Our target is a SnoaL-like protein from Pseudomonadota. The site we are looking at is a mostly helical patch of its surface, bordered by loops, and the binder is a 75-residue helical minibinder. All the structures and binding effects here are predicted by computation; none was measured in a laboratory.

Here is the target: MRPLLVATGLALAGSAWAQSGKLPADAVDGFHAALKRKDTGAALSHLDRGLVVFEFGTMDATVEAYALSHLPSDIDMAAVSDWKLQARRLGGSGNERWVLSTYRVTGKLPNGREIDQVTLETAIVRRVGDSFRIVHLHWSSDKSDFQSWAQAQQQRPAP

And here is the starting binder: SLEELYQQFYDLAMERGFDEEEIKKAVGLMQAFAELSHLKGNELKAAFRQIIARSYPQFVDVFDEVFGGVDFSLL

Co-folded model of the target and the binder:
């Protein structure tokens, strides 16, 4: 039922949507994908200079603090787990948006322990140019054993 | 310049037989961190070493050979 040259439908959808750049949730999903493939630089590329992270009762007050402290351990956690999106809400307006996500996180730790938990994520994103960057992350979960394992990994000496 | 140091890091790591995709990730990490960080000078250099040691420990020796003698306050 589509008048062909209308064009307007296709052109608007094709040009505006496909060329407009990243959506708010794309920054969040891109960040997780980079963690999963152990690409720390790509993960940083989704972050804003003003980043603050709340993670299981701790705060990284700057992007430098996060990158030097918890980011490596978040990569370690991503590498041994599968994060399955269960629910998501989007909101905010203009250049500052929020993405609320619920994940089922499953995995098997190197010591054989099974992980199966719910993780809640709040992401605040800010438009920078044609894409969004994450300015705030907050994670919490219904169980603590995965976080306890991750904290033990953070305490291992660097080479 | 930092770009010259990144190229020297890439070239030395390639010469030593490291995997090119991992080398690109390490260079990309330093580039992304420098773009986001408020650190300057030798504080940035120290942070580079820390993040390389945590994320790509196989490159610490290459990092030290290329960057170790460089005074970042002069860049």
């Amino acid at each position: 039922m589509r008048p062909l040259l209308v064009a307007t439908g296709l052109a608007l959808a094709g040009s505006a949507w496909a060329q407009s750049g990243k959506l708010p949730a794309d920054a969040v999903d891109g960040f997780h994908a980079a963690l999963k493939r152990k690409d720390t630089g790509a993960a940083l590329s989704h972050l804003d200079r003003g980043l603050v992270v709340f993670e299981f009762g701790t705060m990284d007050a700057t992007v430098e603090a996060y990158a030097l402290s918890h980011l490596p351990s978040d990569i370690d956690m991503a590498a041994v787990s599968d994060w399955k999106l269960q629910a998501r809400r989007l909101g905010g307006s203009g250049n500052e948006r929020w993405v609320l996500s619920t994940y089922r996180v499953t995995g098997k730790l190197p010591n054989g322990r099974e992980i199966d938990q719910v993780t809640l994520e709040t992401a605040i994103v800010r438009r920078v140019g044609d894409s969004f960057r994450i300015v705030h992350l907050h994670w919490s979960s219904d169980k603590s054993d995965f976080q306890s394992w991750a904290q033990a990994q953070q305490q291992r000496p660097a080479p | 310049s930092l770009e010259e140091l990144y190229q020297q890091f890439y070239d030395l790591a390639m010469e030593r037989g490291f995997d090119e995709e991992e080398i690109k990730k390490a260079v990309g990490l330093m580039q992304a961190f420098a773009e986001l960080s408020h650190l300057k000078g030798n504080e940035l250099k120290a942070a580079f070493r820390q993040i390389i040691a945590r994320s790509y420990p196989q490159f610490v020796d290459v990092f030290d050979e290329v960057f170790g003698g460089v005074d970042f306050s002069l860049l």

The site mixes nonpolar target residues, such as Leu44, Val63 and Leu68, with polar ones, such as Thr40, Arg49 and Glu64. The binder faces them with its second and third helices and the loop between. Each variant is made from, and compared with, the best design so far, which we call the template.

## Positions 29 and 56

We begin with isoleucine in place of Leu29 and asparagine in place of Tyr56. Predicted affinity is about unchanged. On the binder's second helix, leucine rests against the target's Thr40 and Gly41, while isoleucine reaches only Thr40. In a binder loop, the shorter asparagine gives up tyrosine's hydrogen bond to the target's Lys38 backbone. These losses seem to cost little overall, and we keep the starting template.

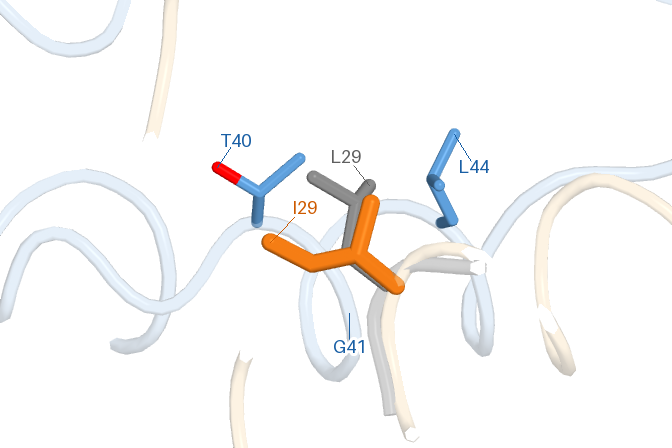
Isoleucine (orange) in place of Leu29 (gray), with target residues Thr40, Gly41 and Leu44 in blue. Throughout, dashed lines are the polar contacts of just the one model drawn; only those that persist from model to model count as bonds in the text.

## Positions 36 and 38

Now take tyrosine in place of Leu36 and phenylalanine in place of His38. Predicted affinity falls sharply. The leucine, at the end of the second helix, nestles among the target's Leu44, Leu47, Arg49 and Val63. Tyrosine adds hydrogen bonds there, including to the target's Arg133, but may be too bulky. In the adjoining loop, phenylalanine loses histidine's hydrogen bonding to the target's Glu64. Either mutation could be responsible, and neither is kept.

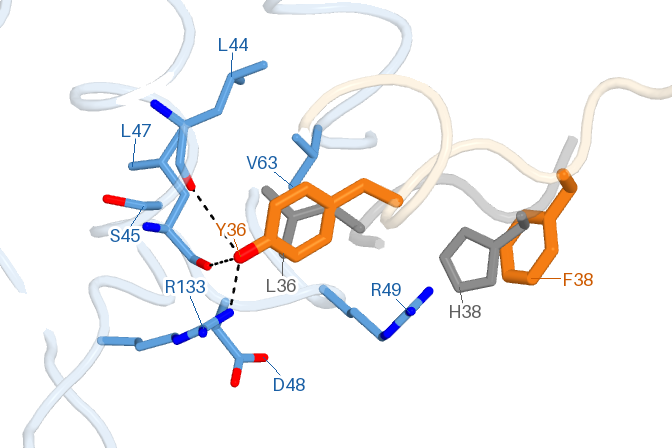
Tyrosine in place of Leu36 and phenylalanine in place of His38, near target Leu44, Arg49 and Arg133.

## Positions 33 and 36

With glutamate in place of Phe33 and phenylalanine in place of Leu36, we get a far poorer predicted binder. It has no reliable modelled placement, so we can only reason from the template, which stays. There, Phe33 lies against the target's Leu44, Glu64 and Ala67. Glutamate would bring a negative charge beside both nonpolar surface and another acid, a plausible mismatch.

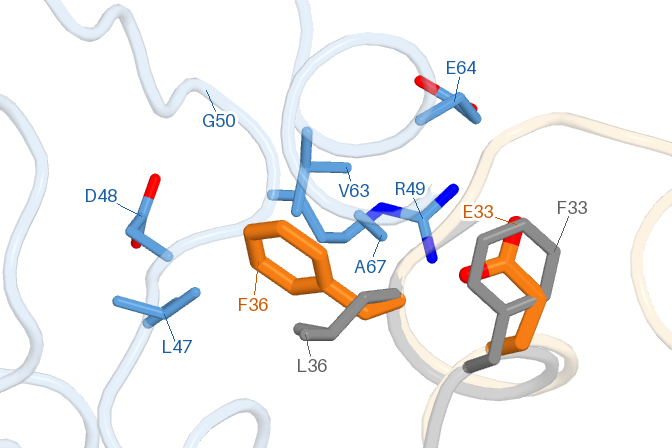
Glutamate in place of Phe33 and phenylalanine in place of Leu36, laid onto the template's pose near target Val63, Glu64 and Ala67.

## Positions 2 and 67

Next comes arginine in place of Leu2, with methionine in place of Phe67. This variant outperforms the template in silico. The positions lie in the binder's first and fourth helices, and neither holds a steady contact with the target before or after. The binder's Tyr56 does gain a hydrogen bond to the target's Thr40 backbone, so the effect may be indirect. Both mutations enter the template.

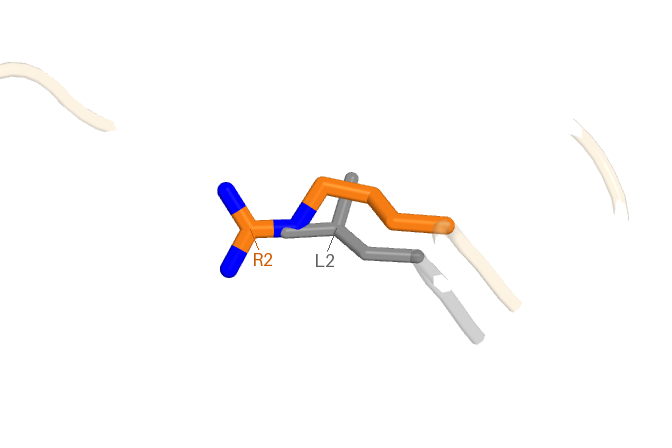
Arginine in place of Leu2, with no target residue near enough to draw.

## Positions 25 and 36

What about tyrosine in place of Lys25 and isoleucine in place of Leu36? Predicted affinity falls. Tyrosine still leans on the target's Asp39 but loses lysine's hydrogen bond to the backbone of target Arg37. Isoleucine, which branches closer to the main chain than leucine, trades contact with the target's Leu47 for Arg49. The lost bond and the altered shape may both matter. The template stands.

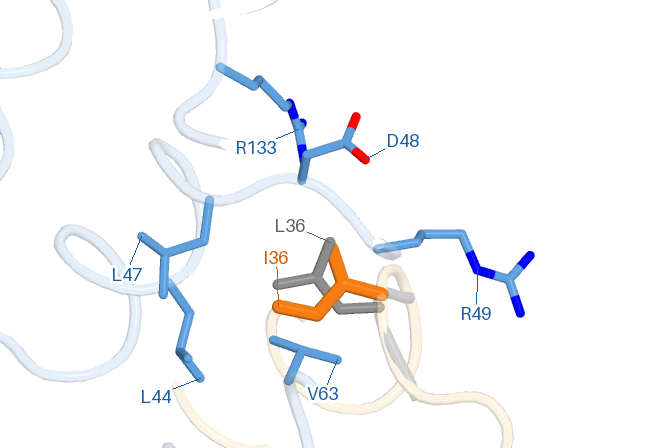
Isoleucine in place of Leu36, among target Leu44, Leu47, Arg49 and Val63.

## Positions 25 and 32

A variant with aspartate in place of Lys25 and arginine in place of Ala32 underperforms in silico. Short and acidic, aspartate loses touch with the target's Arg37 and Asp39, and the latter may repel it. Arginine meets the target's Gly41 and Leu44, as alanine does, but sets a long, charged side chain against nonpolar surface. We keep neither mutation.

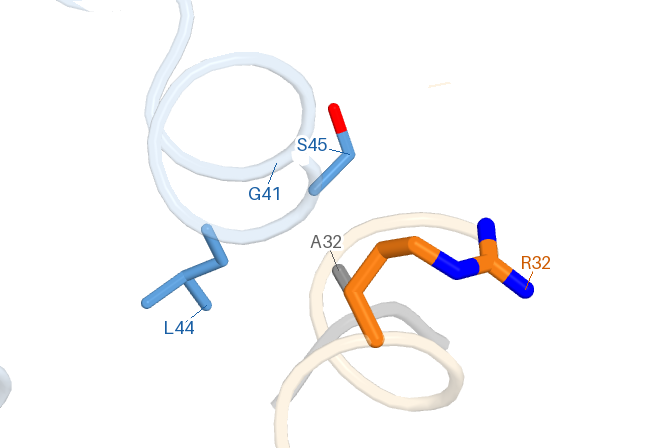
Arginine in place of Ala32, facing target Gly41, Leu44 and Ser45.

## Positions 32 and 36

Here we have threonine in place of Ala32 and phenylalanine in place of Leu36. Predicted affinity falls a long way. Position 32 loses the target's Gly41, and position 36 exchanges the target's Leu47 for Arg49. The binder's Phe33, Leu39 and Ala47 also shed contacts, which suggests that the larger side chains disturb how the binder sits. The template is unchanged.

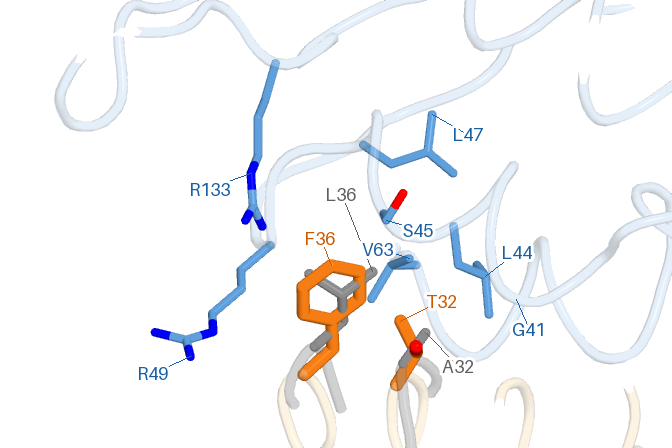
Threonine in place of Ala32 and phenylalanine in place of Leu36, with target Gly41, Leu44 and Val63.

## Positions 35 and 36

Put leucine in place of Glu35 and methionine in place of Leu36, and the result is a poorer predicted binder. The glutamate's backbone hydrogen-bonds to the target's Arg49, which the new leucine only grazes. Methionine reaches the target's Asp48 and Arg49 but leaves Leu44, perhaps a poor trade of nonpolar neighbours for charged ones. We stay with the template.

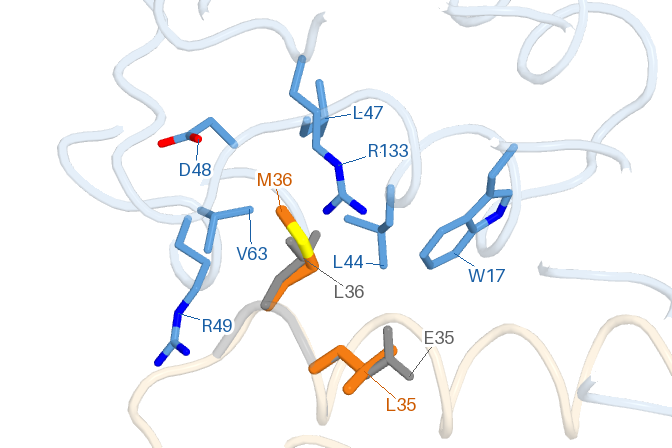
Leucine in place of Glu35 and methionine in place of Leu36, near target Leu44 and Arg49, with the template laid onto the new pose.

## Positions 51 and 54

Moving to the third helix, we have lysine in place of Ile51 and histidine in place of Arg54. The variant underperforms badly in silico, and its position on the target is too uncertain to read. In the template, which we retain, Ile51 touches the target's Ala67, while Arg54 lies against target Pro72 and forms a salt bridge with Asp76. Burying lysine's charge or losing that bridge could each be costly.

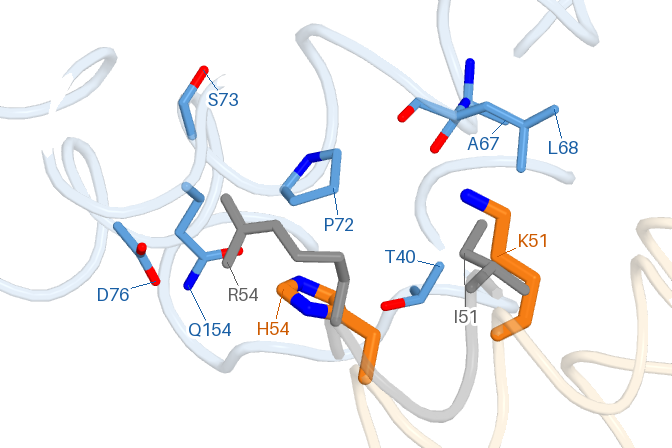
Lysine in place of Ile51 and histidine in place of Arg54, with target Ala67, Pro72 and Asp76.

## Positions 32 and 36 again

Consider tyrosine in place of both Ala32 and Leu36. This is a much poorer predicted binder, with no dependable bound arrangement to inspect. In the template, these residues sit a helical turn apart and share the target's Leu44. There is probably too little room for a pair of large rings, and the variant is set aside.

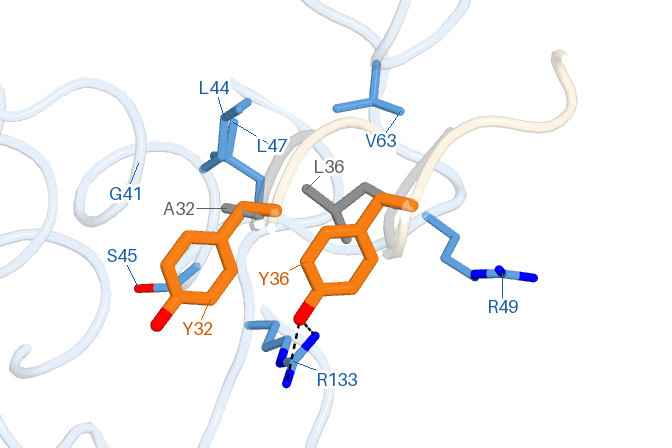
Tyrosine in place of both Ala32 and Leu36, near target Gly41, Leu44 and Val63.

## Positions 29 and 51

With alanine in place of Leu29 and valine in place of Ile51, predicted affinity rises. Alanine keeps the target's Thr40 and lets go of Gly41; valine leaves the target's Ala67 and only brushes Thr40 and Leu68. Meanwhile, the binder's Phe33 shifts from target Leu44 to Leu68, and its Tyr56 settles against target Thr40. Less bulk may let these neighbours fit better. This becomes the template.

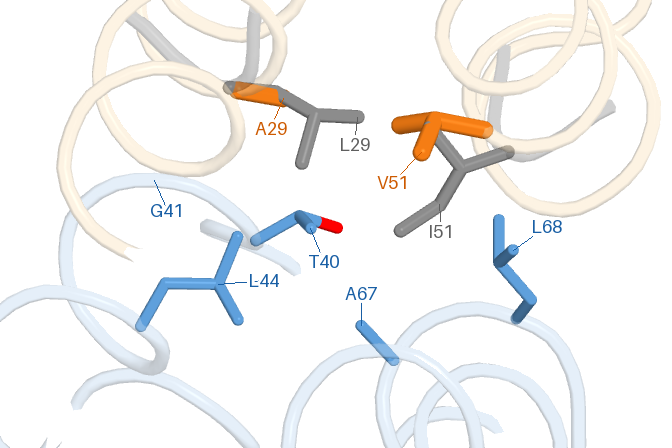
Alanine in place of Leu29 and valine in place of Ile51, with target Thr40, Gly41, Ala67 and Leu68.

## Positions 39 and 51

Now we have phenylalanine in place of Leu39 and isoleucine in place of Val51. The variant is a better predicted binder. From the binder's loop, phenylalanine lies against the target's Glu64 as leucine does, offering a broader surface. The restored isoleucine makes fuller nonpolar contact with target Leu68. Nearby, the binder's Gln50 gains a hydrogen bond to that leucine's backbone, and its Arg54 forms a salt bridge with target Asp76. We cannot divide the credit, and both mutations go forward.

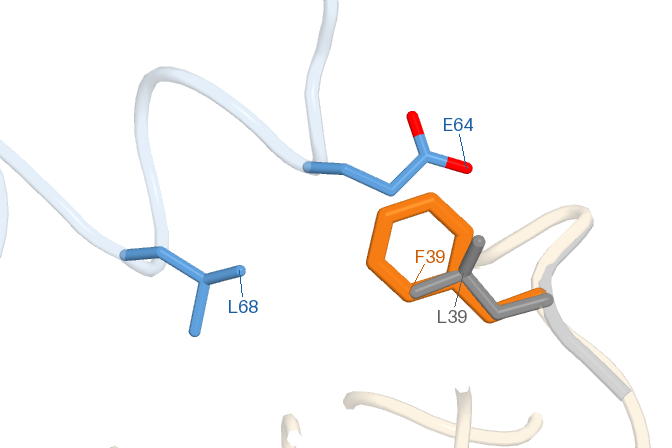
Phenylalanine in place of Leu39, beside target Glu64 and Leu68.

## Positions 29 and 50

Take asparagine in place of Ala29 and leucine in place of Gln50. Predicted affinity falls steeply. Asparagine still touches the target's Thr40, and leucine the target's Leu68, but glutamine's hydrogen bond is gone. The binder's Tyr56 also loses its bonds to the target backbone at Lys38 and Thr40. That loss of polar anchoring may explain the fall. The template holds.

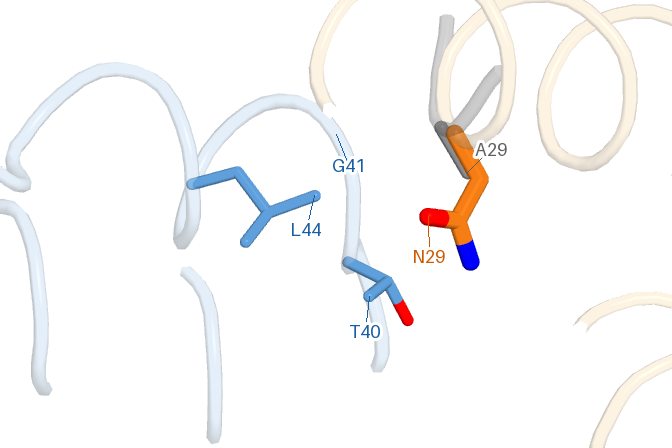
Asparagine in place of Ala29, facing target Thr40, Gly41 and Leu44.

## Positions 25 and 29

Arginine in place of Lys25, together with leucine in place of Ala29, gives a poorer predicted binder. Arginine adds a salt bridge to the target's Asp39 but also approaches the like charge of target Arg37. Leucine regains target Gly41, while the binder's Phe33 moves back from target Leu68 to Leu44. Again the binder's Tyr56 loses its bonds to the target backbone, hinting that bulk at position 29 unsettles it. Neither mutation is kept.

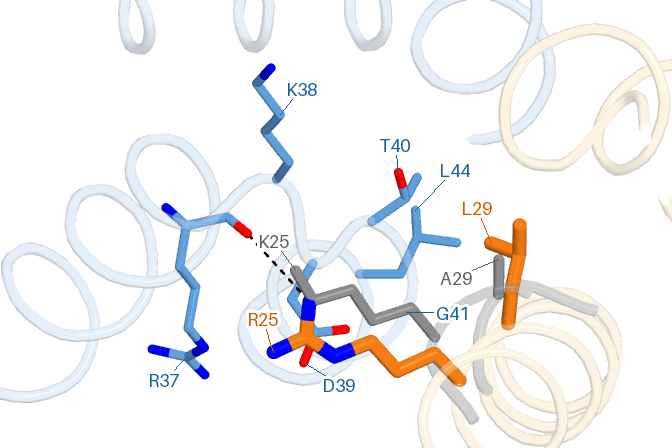
Arginine in place of Lys25 and leucine in place of Ala29, with target Arg37, Asp39 and Thr40.

## Positions 36 and 51

How does phenylalanine in place of Leu36 fare with tryptophan in place of Ile51? It underperforms by a wide margin in silico. Phenylalanine leaves the target's Leu44, Leu47 and Val63 and lies against the polar Ser45, Arg49 and Arg133. Tryptophan meets the target's Thr40 and Ala67 instead of Leu68. The rings appear too large for the original niches, and we keep the template.

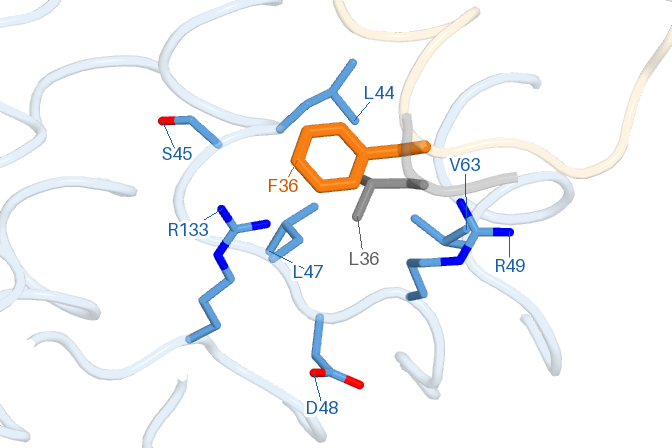
Phenylalanine in place of Leu36, with target Leu44, Ser45, Arg49 and Arg133.

## Positions 33 and 54

Next is tyrosine in place of Phe33, with methionine in place of Arg54. Predicted affinity falls. Tyrosine keeps the target's Glu64 and Ala67 but loses Leu68. Methionine touches the target's Leu68 and Pro72, yet lacks arginine's salt bridge to target Asp76 and hydrogen bond to the Gln153 backbone. Nonpolar contact may not replace those links, though the tyrosine could share the blame. The template stays.

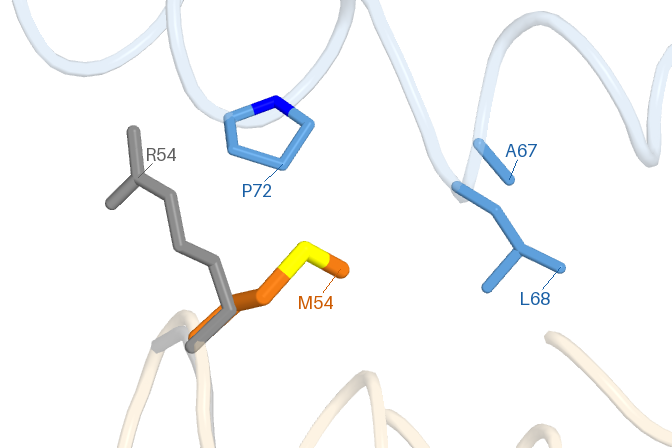
Methionine in place of Arg54, near target Leu68 and Pro72, with the template laid onto the new pose.

## Positions 32 and 54

With leucine in place of Ala32 and isoleucine in place of Arg54, the variant underperforms in silico. Leucine extends alanine's footprint to the target's Ser45, possibly crowding a close approach. Isoleucine holds on to the target's Pro72 but cannot make arginine's polar links to Asp76 and Gln153. We carry neither forward.

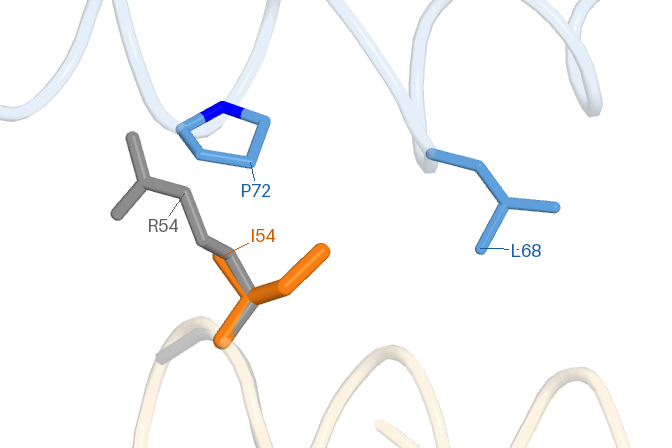
Isoleucine in place of Arg54, near target Leu68 and Pro72, with the template laid onto the new pose.

## Positions 40 and 50

Now consider serine in place of Lys40 and lysine in place of Gln50. Predicted affinity stays roughly level. Position 40, in the binder's loop, has no lasting target contact either way. The new lysine only skims the target's Leu68 and loses glutamine's hydrogen bond, but the backbones of binder Leu36 and Ser37 gain bonds to target Arg49, which may compensate. The template remains.

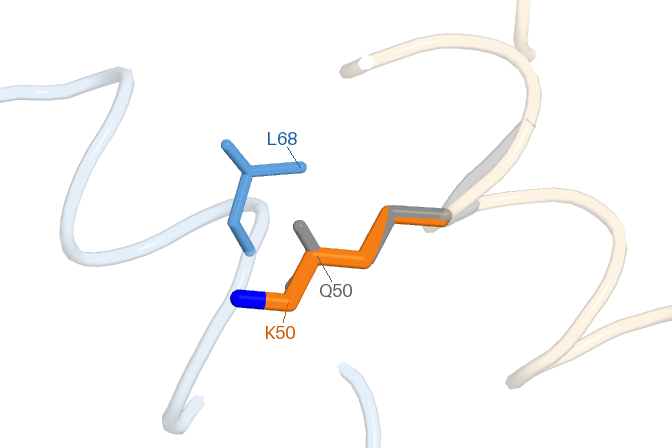
Lysine in place of Gln50, beside target Leu68.

## What this target wants

The best design overall has arginine in place of Leu2, alanine in place of Leu29, phenylalanine in place of Leu39 and methionine in place of Phe67. It is a far better predicted binder than the start, and its interface is modelled with confidence.

Here is its sequence: SREELYQQFYDLAMERGFDEEEIKKAVGAMQAFAELSHFKGNELKAAFRQIIARSYPQFVDVFDEVMGGVDFSLL

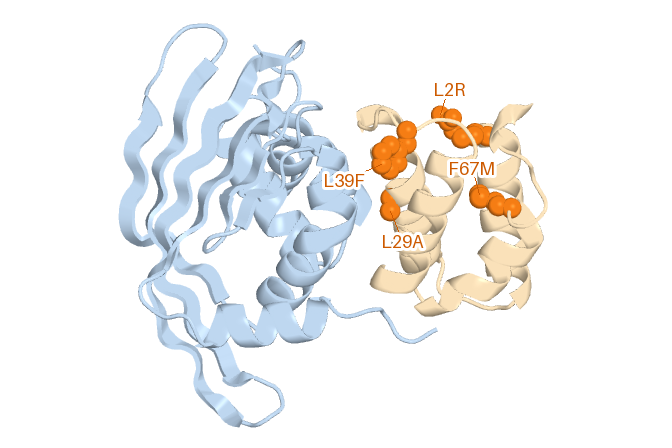
The whole final complex, with the target pale blue, the binder pale orange and side chains that differ from the start as orange spheres.

Because the mutations come in pairs, lessons about single positions are inferences. On the binder's second helix, the predictions favor leucine at 36, fitted among the target's Leu44, Leu47 and Val63, and phenylalanine at 33, against target Ala67 and Leu68. They favor small side chains at 29 and 32, opposite target Thr40 and Gly41, and lysine at 25, reaching the backbone of target Arg37.

Further along the binder, they favor Ser37, His38 and Phe39 around the target's Glu64, isoleucine at 51 against target Leu68, and arginine at 54 paired with target Asp76. The binder's Gln50 and Tyr56 add hydrogen bonds to the target backbone, though each is replaced in one variant at little predicted cost.

What the predictions disfavor is bulk at 32, loss of the arginine at 54 and, most consistently, an aromatic ring at 36: every variant carrying one is a far poorer predicted binder. In these models, the target prefers closely fitted nonpolar side chains at the centre, with hydrogen bonds and a salt bridge around the rim.